Client: My target is the Ricin B lectin domain-containing protein from Rhizoctonia solani: MSTPIPAGKYNIKNLASGSTLDLALANPTEGTLVQGWHANGSEGQKWILKYDTGSTNFITLQNSATMTYVSFTGVGDCVAVIGSQVSRLLQPTKIDTNTYILAAASQPNYVLDILDGKPEDGRPVLLKTGKGVTSQKWVFTSV

My starting nanobody, numbered sequentially along the chain, is: QVQLQESGGGLVQPGGSLRLSCAASGTDIRDSYFGWYRQAPGKERELVASIVPDTSPVYAESVEGRFTISRDNVKNTLYLQMNSLKPEDTAMYYCRDGMDSSWGQGTQVTVSS

Computed backbone of the complex, before any changes:
């Protein structure tokens, strides 16, 4: 089976909201919110995708501005997705061309979701039980 | 390290108001993400309001226009003003920051006629 997403640098857009995965204020501080924001071309909206050593399934996403990672302090419903030096492994599942569900690898029934699938800047990204809804689907575009 | 304590819940009639408080220690509430969450019996937990530095607060669709999240920097306390309460708002309410890995005790809000 081919690798679902090539390693590289991406802009990542939510299918429901149309907004872009954004590290709030490009802030390197632990616990900084990962959010939806209108596309602005900044390094805070660019994510470096790498595979865990020897894996074809598990990835990290590292913010290009801060070098902190998409992370969370626990795995469960409504857990905020945040920036941290401590990375978390994600398991992407291809839904369509360039479109993926991003699960917490340790408990893959929890996936990245944007609050209510709405486009307003500052919408938190949370772990939620996967339900196949469009707010849980993410479009990767190489940058 | 960060300690968050909810209070202010109670029994209220439909259409009434309550103000929940979240007293923080171990962090300056001006610098961090905070959210109010709720969970009704037999339901999944949901985020109702969130606030980050330097941006407008964000609300779940179910509470938009009725709830207001705010900060009191002198008291280092986060608030949730809940107006026009409905029976559907009956739940245990929790506050959390982005680094909190566990849920506290919460504060019960009961809306009944």
């Amino acid at each position: 089976m081919s690798t679902p997403i090539p390693a590289g640098k991406y802009n990542i857009k939510n299918l429901a909201s149309g907004s872009t995965l954004d590290l709030a204020l490009a802030n390197p501080t632990e616990g900084t919110l990962v959010q939806g924001w209108h596309a602005n071309g900044s390094e805070g909206q660019k994510w470096i995708l790498k595979y865990d050593t020897g894996s074809t399934n598990f990835i990290t996403l590292q913010n290009s501005a801060t070098m902190t990672y998409v992370s969370f302090t626990g795995v469960g419903d409504c857990v905020a997705v945040i920036g941290s030096q401590v990375s978390r492994l994600l398991q992407p599942t291809k839904i369509d061309t360039n479109t993926y569900i991003l699960a917490a690898a340790s408990q893959p029934n929890y996936v990245l979701d944007i609050l209510d699938g709405k486009p307003e800047d500052g919408r938190p990204v949370l772990l939620k039980t996967g339900k196949g809804v469009t707010s849980q689907k993410w479009v990767f575009t190489s940058v | 390290q960060v300690q968050l304590q909810e209070s202010g819940g109670g029994l209220v009639q439909p259409g009434g108001s309550l103000r929940l408080s979240c007293a923080a220690s171990g962090t300056d509430i001006r610098d961090s993400y905070f959210g109010w969450y709720r969970q009704a019996p037999g339901k999944e937990r949901e985020l109702v309001a969130s606030i980050v530095p330097d941006t407008s607060p964000v609300y779940a669709e179910s509470v938009e226009g009725r709830f207001t999240i705010s900060r009191d920097n002198v008291k280092n306390t986060l608030y949730l003003q809940m107006n026009s309460l409905k029976p559907e708002d009956t739940a245990m309410y929790y506050c959390r920051d982005g680094m909190d890995s566990s849920w506290g005790q919460g504060t019960q809000v009961t809306v009944s006629s």

Consultant: The structures discussed here are computed models, and every binding outcome is a prediction drawn from them, not a measurement.

Client: What does p.Met99Tyr do in the binder's CDR3?

Consultant: Met99 rests against the target's Glu30, Gly31 and Thr73. With tyrosine, predicted binding is weaker, so the starting sequence remains the working design. No reliable pose emerges; the polar hydroxyl may suit this spot poorly, or the ring may not fit the loop as it stands.

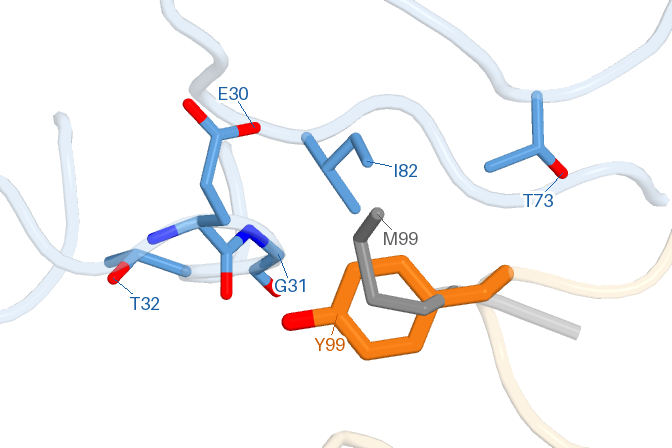
p.Met99Tyr near target Glu30, Gly31 and Thr73, with the old side chain gray, the new one orange and target residues blue. Only one of the repeated predictions is pictured each time, with dashes for its possible hydrogen bonds; the description keeps to bonds found in a majority of the models.

Client: And p.Gly98Met, next door?

Consultant: Gly98 only grazes the target's Gly31, Thr73 and Ile82. The modelled interface improves greatly, and this becomes the working design. Met98 packs against target Ala80 and Pro124 and forms a backbone-to-backbone hydrogen bond with Ala80. Binder Arg96 gains hydrogen bonds to the backbone of target Asp77 and Cys78, and binder Arg45 a backbone hydrogen bond to Lys128. Binder Glu44 also escapes the like charge of Asp77, though some packing elsewhere is lost. A flexible hydrophobic side chain probably fills empty space and reseats the loop.

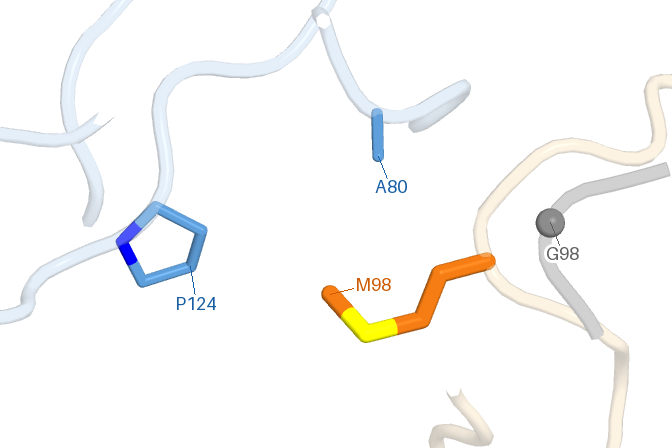
p.Gly98Met beside target Ala80 and Pro124, with the old binder laid onto the new pose.

Client: How about p.Tyr33His with p.Ser101Thr?

Consultant: Tyr33 in CDR1 lies against target Leu33, while Ser101 in CDR3 skims target Gly74, Val75, Gly76 and Val79. The pair is predicted to boost binding, and both join the working design. His33 keeps the Leu33 contact, and Thr101 packs against Gly74. Threonine's extra methyl may give a closer fit, but either mutation could be responsible.

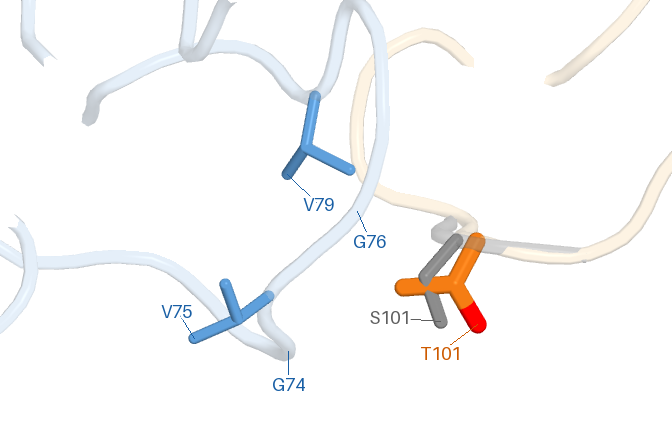
p.Ser101Thr beside target Gly74, Val75, Gly76 and Val79.

Client: What about p.Met98Ile with p.Thr101Tyr?

Consultant: Met98 holds target Ala80 and Pro124, and Thr101 meets target Gly74. This mutant is a far poorer predicted binder and is dropped. It has no dependable pose. Isoleucine's branching near the backbone or tyrosine's bulk could each disturb the loop.

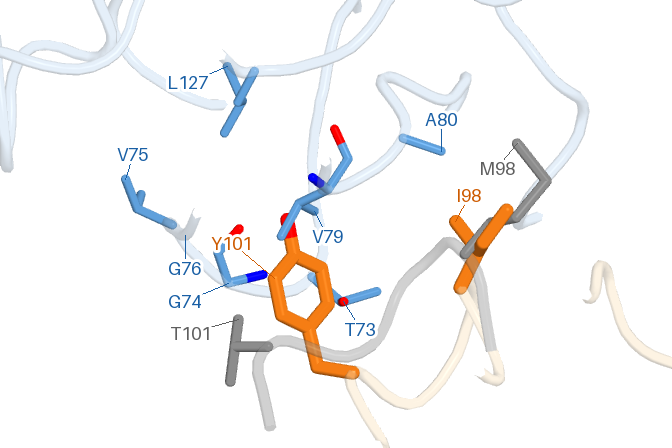
p.Met98Ile and p.Thr101Tyr overlaid on the earlier pose, near target Gly74 and Ala80.

Client: Suppose the mutation is p.Met98Phe alone?

Consultant: That replaces the same methionine, with its packing and its backbone bond to target Ala80. The modelled interface deteriorates sharply, so Met98 stays. Phe98 touches target Leu33 and Ala80 but loses the backbone bond, and the hydrogen bonds from binder Arg45 and Arg96 go too. New ones from binder His33 and Tyr37 do not compensate. The rigid ring seems to push the loop out of register.

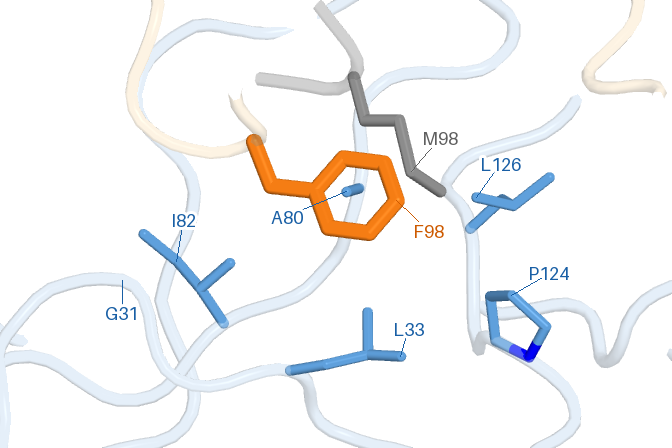
p.Met98Phe near target Leu33, Ala80 and Pro124.

Client: And p.Met98Tyr?

Consultant: Again the starting point is methionine against target Ala80 and Pro124. Predicted binding is much weaker, and the working design stands. Like phenylalanine, Tyr98 reaches target Leu33 and Ala80 while the backbone bond to Ala80 and both Arg96 bonds disappear. Binder Met99 also loses its backbone bond to target Thr73. The shared pattern points to the ring as the problem.

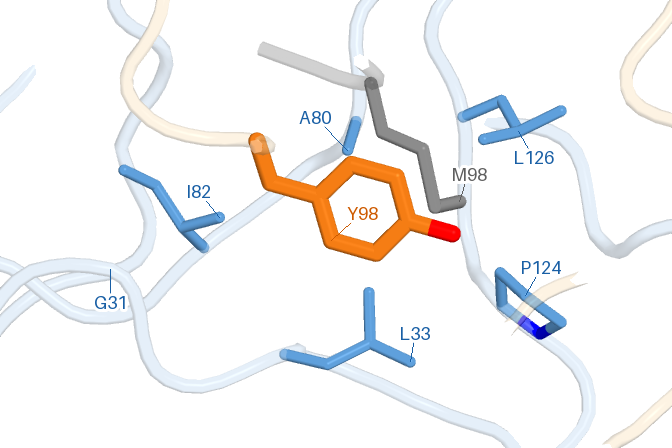
p.Met98Tyr near target Leu33, Ala80 and Pro124.

Client: What if p.His33Gly accompanies p.Met98Phe?

Consultant: His33 contacts target Leu33, and Met98 contacts target Ala80 and Pro124. The combination is predicted to diminish binding greatly, and neither is kept. Gly33 makes no lasting contact, Phe98 again sits on Leu33 and Ala80, and Arg96 again loses its bonds. Removing the histidine does not rescue the ring, which argues against simple crowding between those two side chains.

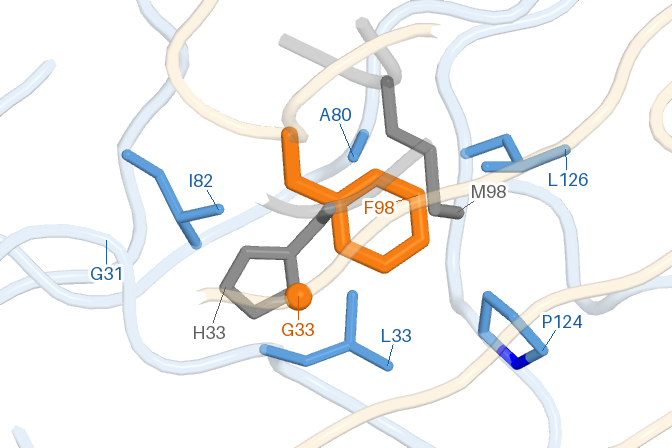
p.Met98Phe and p.His33Gly near target Leu33 and Ala80.

Client: How does p.Val52Pro with p.Arg96Met fare?

Consultant: In the working design, Val52 of CDR2 leans on target Leu33, and Arg96 of CDR3 hydrogen-bonds to the backbone of target Asp77 and Cys78. The modelled interface deteriorates badly, and both are discarded. No convincing pose is found. Methionine's side chain cannot donate those bonds, although proline might also distort CDR2.

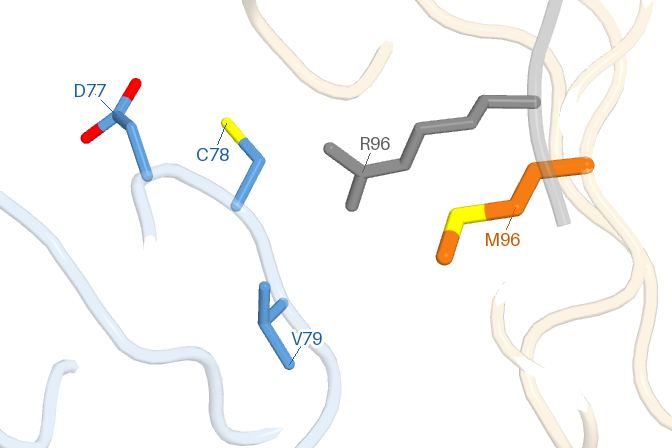
p.Arg96Met beside target Asp77, Cys78 and Val79.

Client: What happens with p.Met98Lys and p.Asp100Glu?

Consultant: Met98 is seated on target Ala80 and Pro124, whereas binder Asp100 just brushes target Val79. The result is a much poorer predicted binder with no trustworthy pose, so the working design is unchanged. Putting lysine's charge on a hydrophobic patch is a plausible cause, but glutamate may contribute.

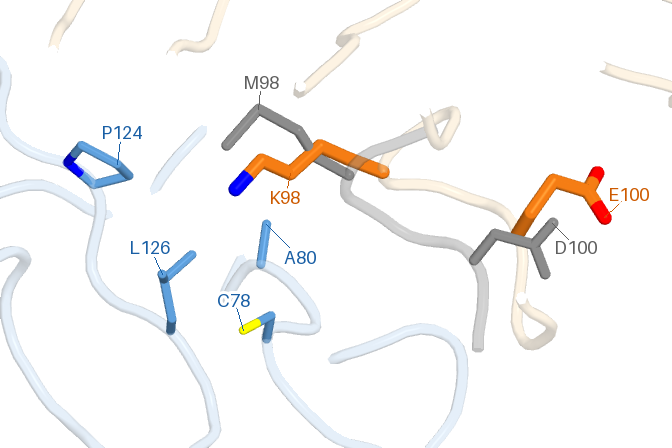
p.Met98Lys and p.Asp100Glu overlaid on the earlier pose, near target Cys78, Ala80 and Pro124.

Client: And p.Arg96Tyr by itself?

Consultant: Arg96 supplies the hydrogen bonds to the backbone of target Asp77 and Cys78. With tyrosine, predicted binding is far weaker, so arginine stays. The model settles on no clear pose. A single hydroxyl on a stiff ring probably cannot replace arginine's several donors and positive charge.

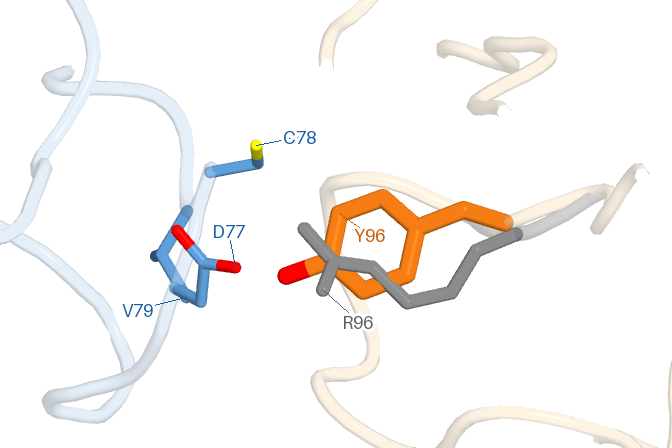
p.Arg96Tyr overlaid on the earlier pose, beside target Asp77, Cys78 and Val79.

Client: What about p.Thr55Gly with p.Thr101Ser?

Consultant: Thr55 in CDR2 has no persistent target contact in the working design, and Thr101 packs against target Gly74. These mutations are predicted to diminish binding substantially and are left out. Gly55 likewise makes no steady contact, Ser101 only grazes target Val79, and binder Glu44 loses a salt bridge to target Lys128. The missing methyl at 101 may matter, or glycine may loosen CDR2; the two cannot be separated here.

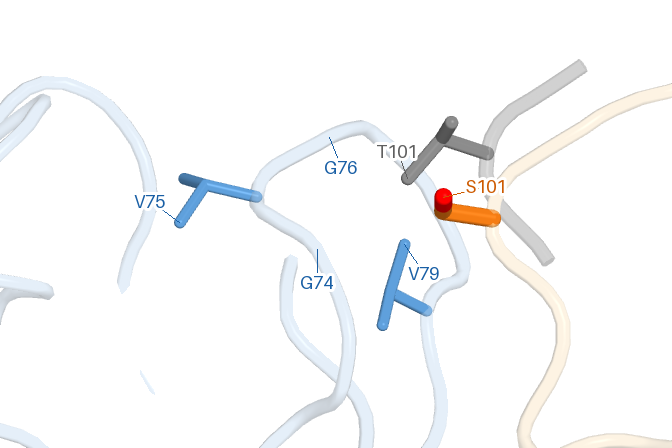
p.Thr101Ser beside target Gly74, Val75, Gly76 and Val79.

Client: How about p.Tyr59Arg together with p.Arg96Tyr?

Consultant: Tyr59 in CDR2 has a backbone hydrogen bond to target Arg123, and Arg96 bonds to target Asp77 and Cys78. This is a far poorer predicted binder, lacking a credible pose, and is set aside. Tyr96 alone already has that effect, so we learn only that Arg59 does not rescue it.

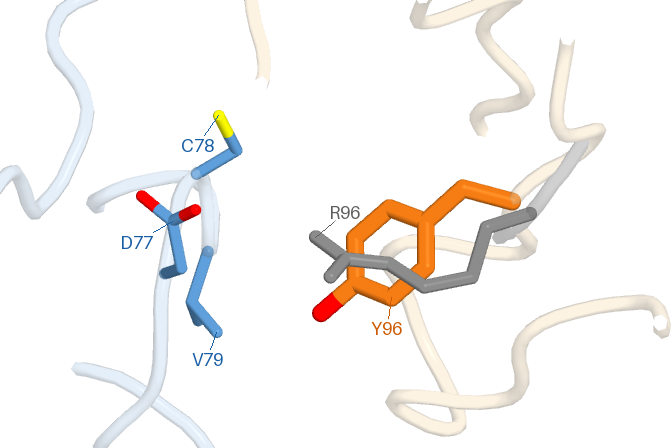
p.Arg96Tyr overlaid on the earlier pose, near target Asp77, Cys78 and Val79.

Client: And p.Arg96Pro?

Consultant: The residue replaced is again the arginine that reaches the backbone of target Asp77 and Cys78. The modelled interface deteriorates severely, and Arg96 is retained. The pose is uncertain. Proline has no hydrogen-bond donor and constrains the backbone, either of which could unsettle the base of CDR3.

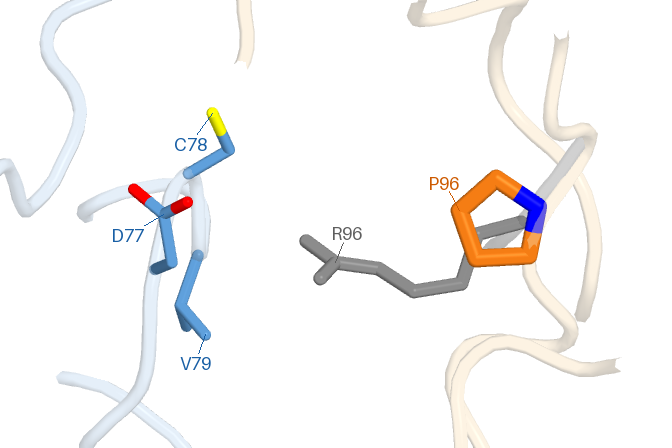
p.Arg96Pro overlaid on the earlier pose, beside target Asp77, Cys78 and Val79.

Client: What do p.Arg30Ser and p.Met99Phe do?

Consultant: Arg30 in CDR1 has no stable target contact. Met99 now packs against target Thr73 and Ile82, with a backbone hydrogen bond to Thr73. Predicted binding is stronger, and both mutations enter the working design. Ser30 stays clear of the target, while Phe99 keeps methionine's contacts and adds target Gly31 and Ala80. Binder Glu61 also gains packing against target Lys118. The broader nonpolar surface of Phe99 is the likelier explanation, though it is not tested alone. The earlier Tyr99 differs both in its hydroxyl and in having Gly98 as its neighbor.

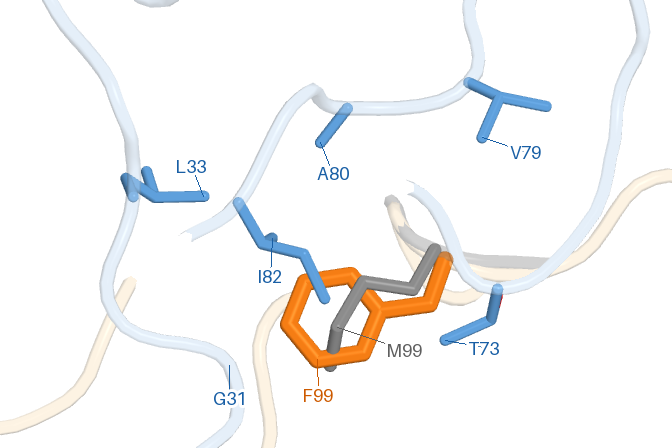
p.Met99Phe among target Gly31, Thr73, Ala80 and Ile82.

Client: How about p.Val58Asn with p.Tyr59His?

Consultant: In CDR2, Val58 lightly touches target Leu115, Gly122, Arg123 and Pro124, and Tyr59 has its backbone bond to Arg123. Predicted binding is much weaker, so neither is adopted. Yet Asn58 gains hydrogen bonds to Arg123 and the Gly122 backbone, His59 keeps the backbone bond, and binder Glu44 merely loses packing against target Lys131. These contacts do not explain so large a drop.

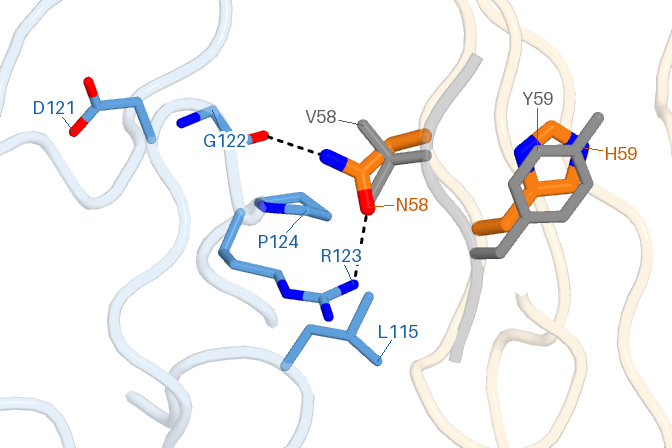
p.Val58Asn and p.Tyr59His near target Gly122, Arg123 and Pro124.

Client: Which design comes out best overall?

Consultant: The one carrying p.Arg30Ser, p.Tyr33His, p.Gly98Met, p.Met99Phe and p.Ser101Thr. It is a far better predicted binder than the start, with a confidently modelled interface.

Its sequence is: QVQLQESGGGLVQPGGSLRLSCAASGTDISDSHFGWYRQAPGKERELVASIVPDTSPVYAESVEGRFTISRDNVKNTLYLQMNSLKPEDTAMYYCRDMFDTSWGQGTQVTVSS

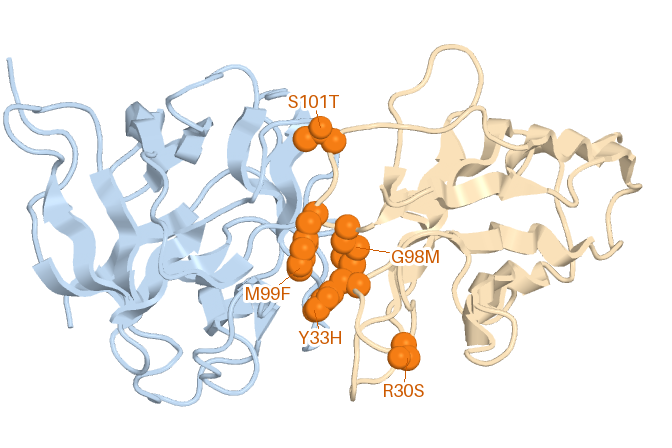
The final complex, with the target pale blue, the binder pale orange and side chains that differ from the start as orange spheres.

Client: So what does this target want from a binder?

Consultant: The predictions favor a CDR3 fitted closely to the target's stretch from Thr73 to Ile82. On the binder, that means arginine at 96 to bond with the Asp77 and Cys78 backbone, and flexible, hydrophobic methionine at 98 against Ala80. With less certainty, they favor phenylalanine at 99 and threonine at 101.

Around that core, binder His33 and Val52 cover target Leu33, Tyr37 and Trp103 cover Cys78, and Leu47 meets Leu115 and Leu126. Binder Glu44 pairs with target Lys128 and Lys131, and Glu61 with Lys118, although these framework positions are never varied.

The predictions argue against replacing Arg96 or putting glycine or an aromatic ring at 98. Isoleucine and lysine at 98 are also suspect, though seen only alongside other mutations. New hydrogen bonds, as at 58, are no guarantee of stronger predicted binding.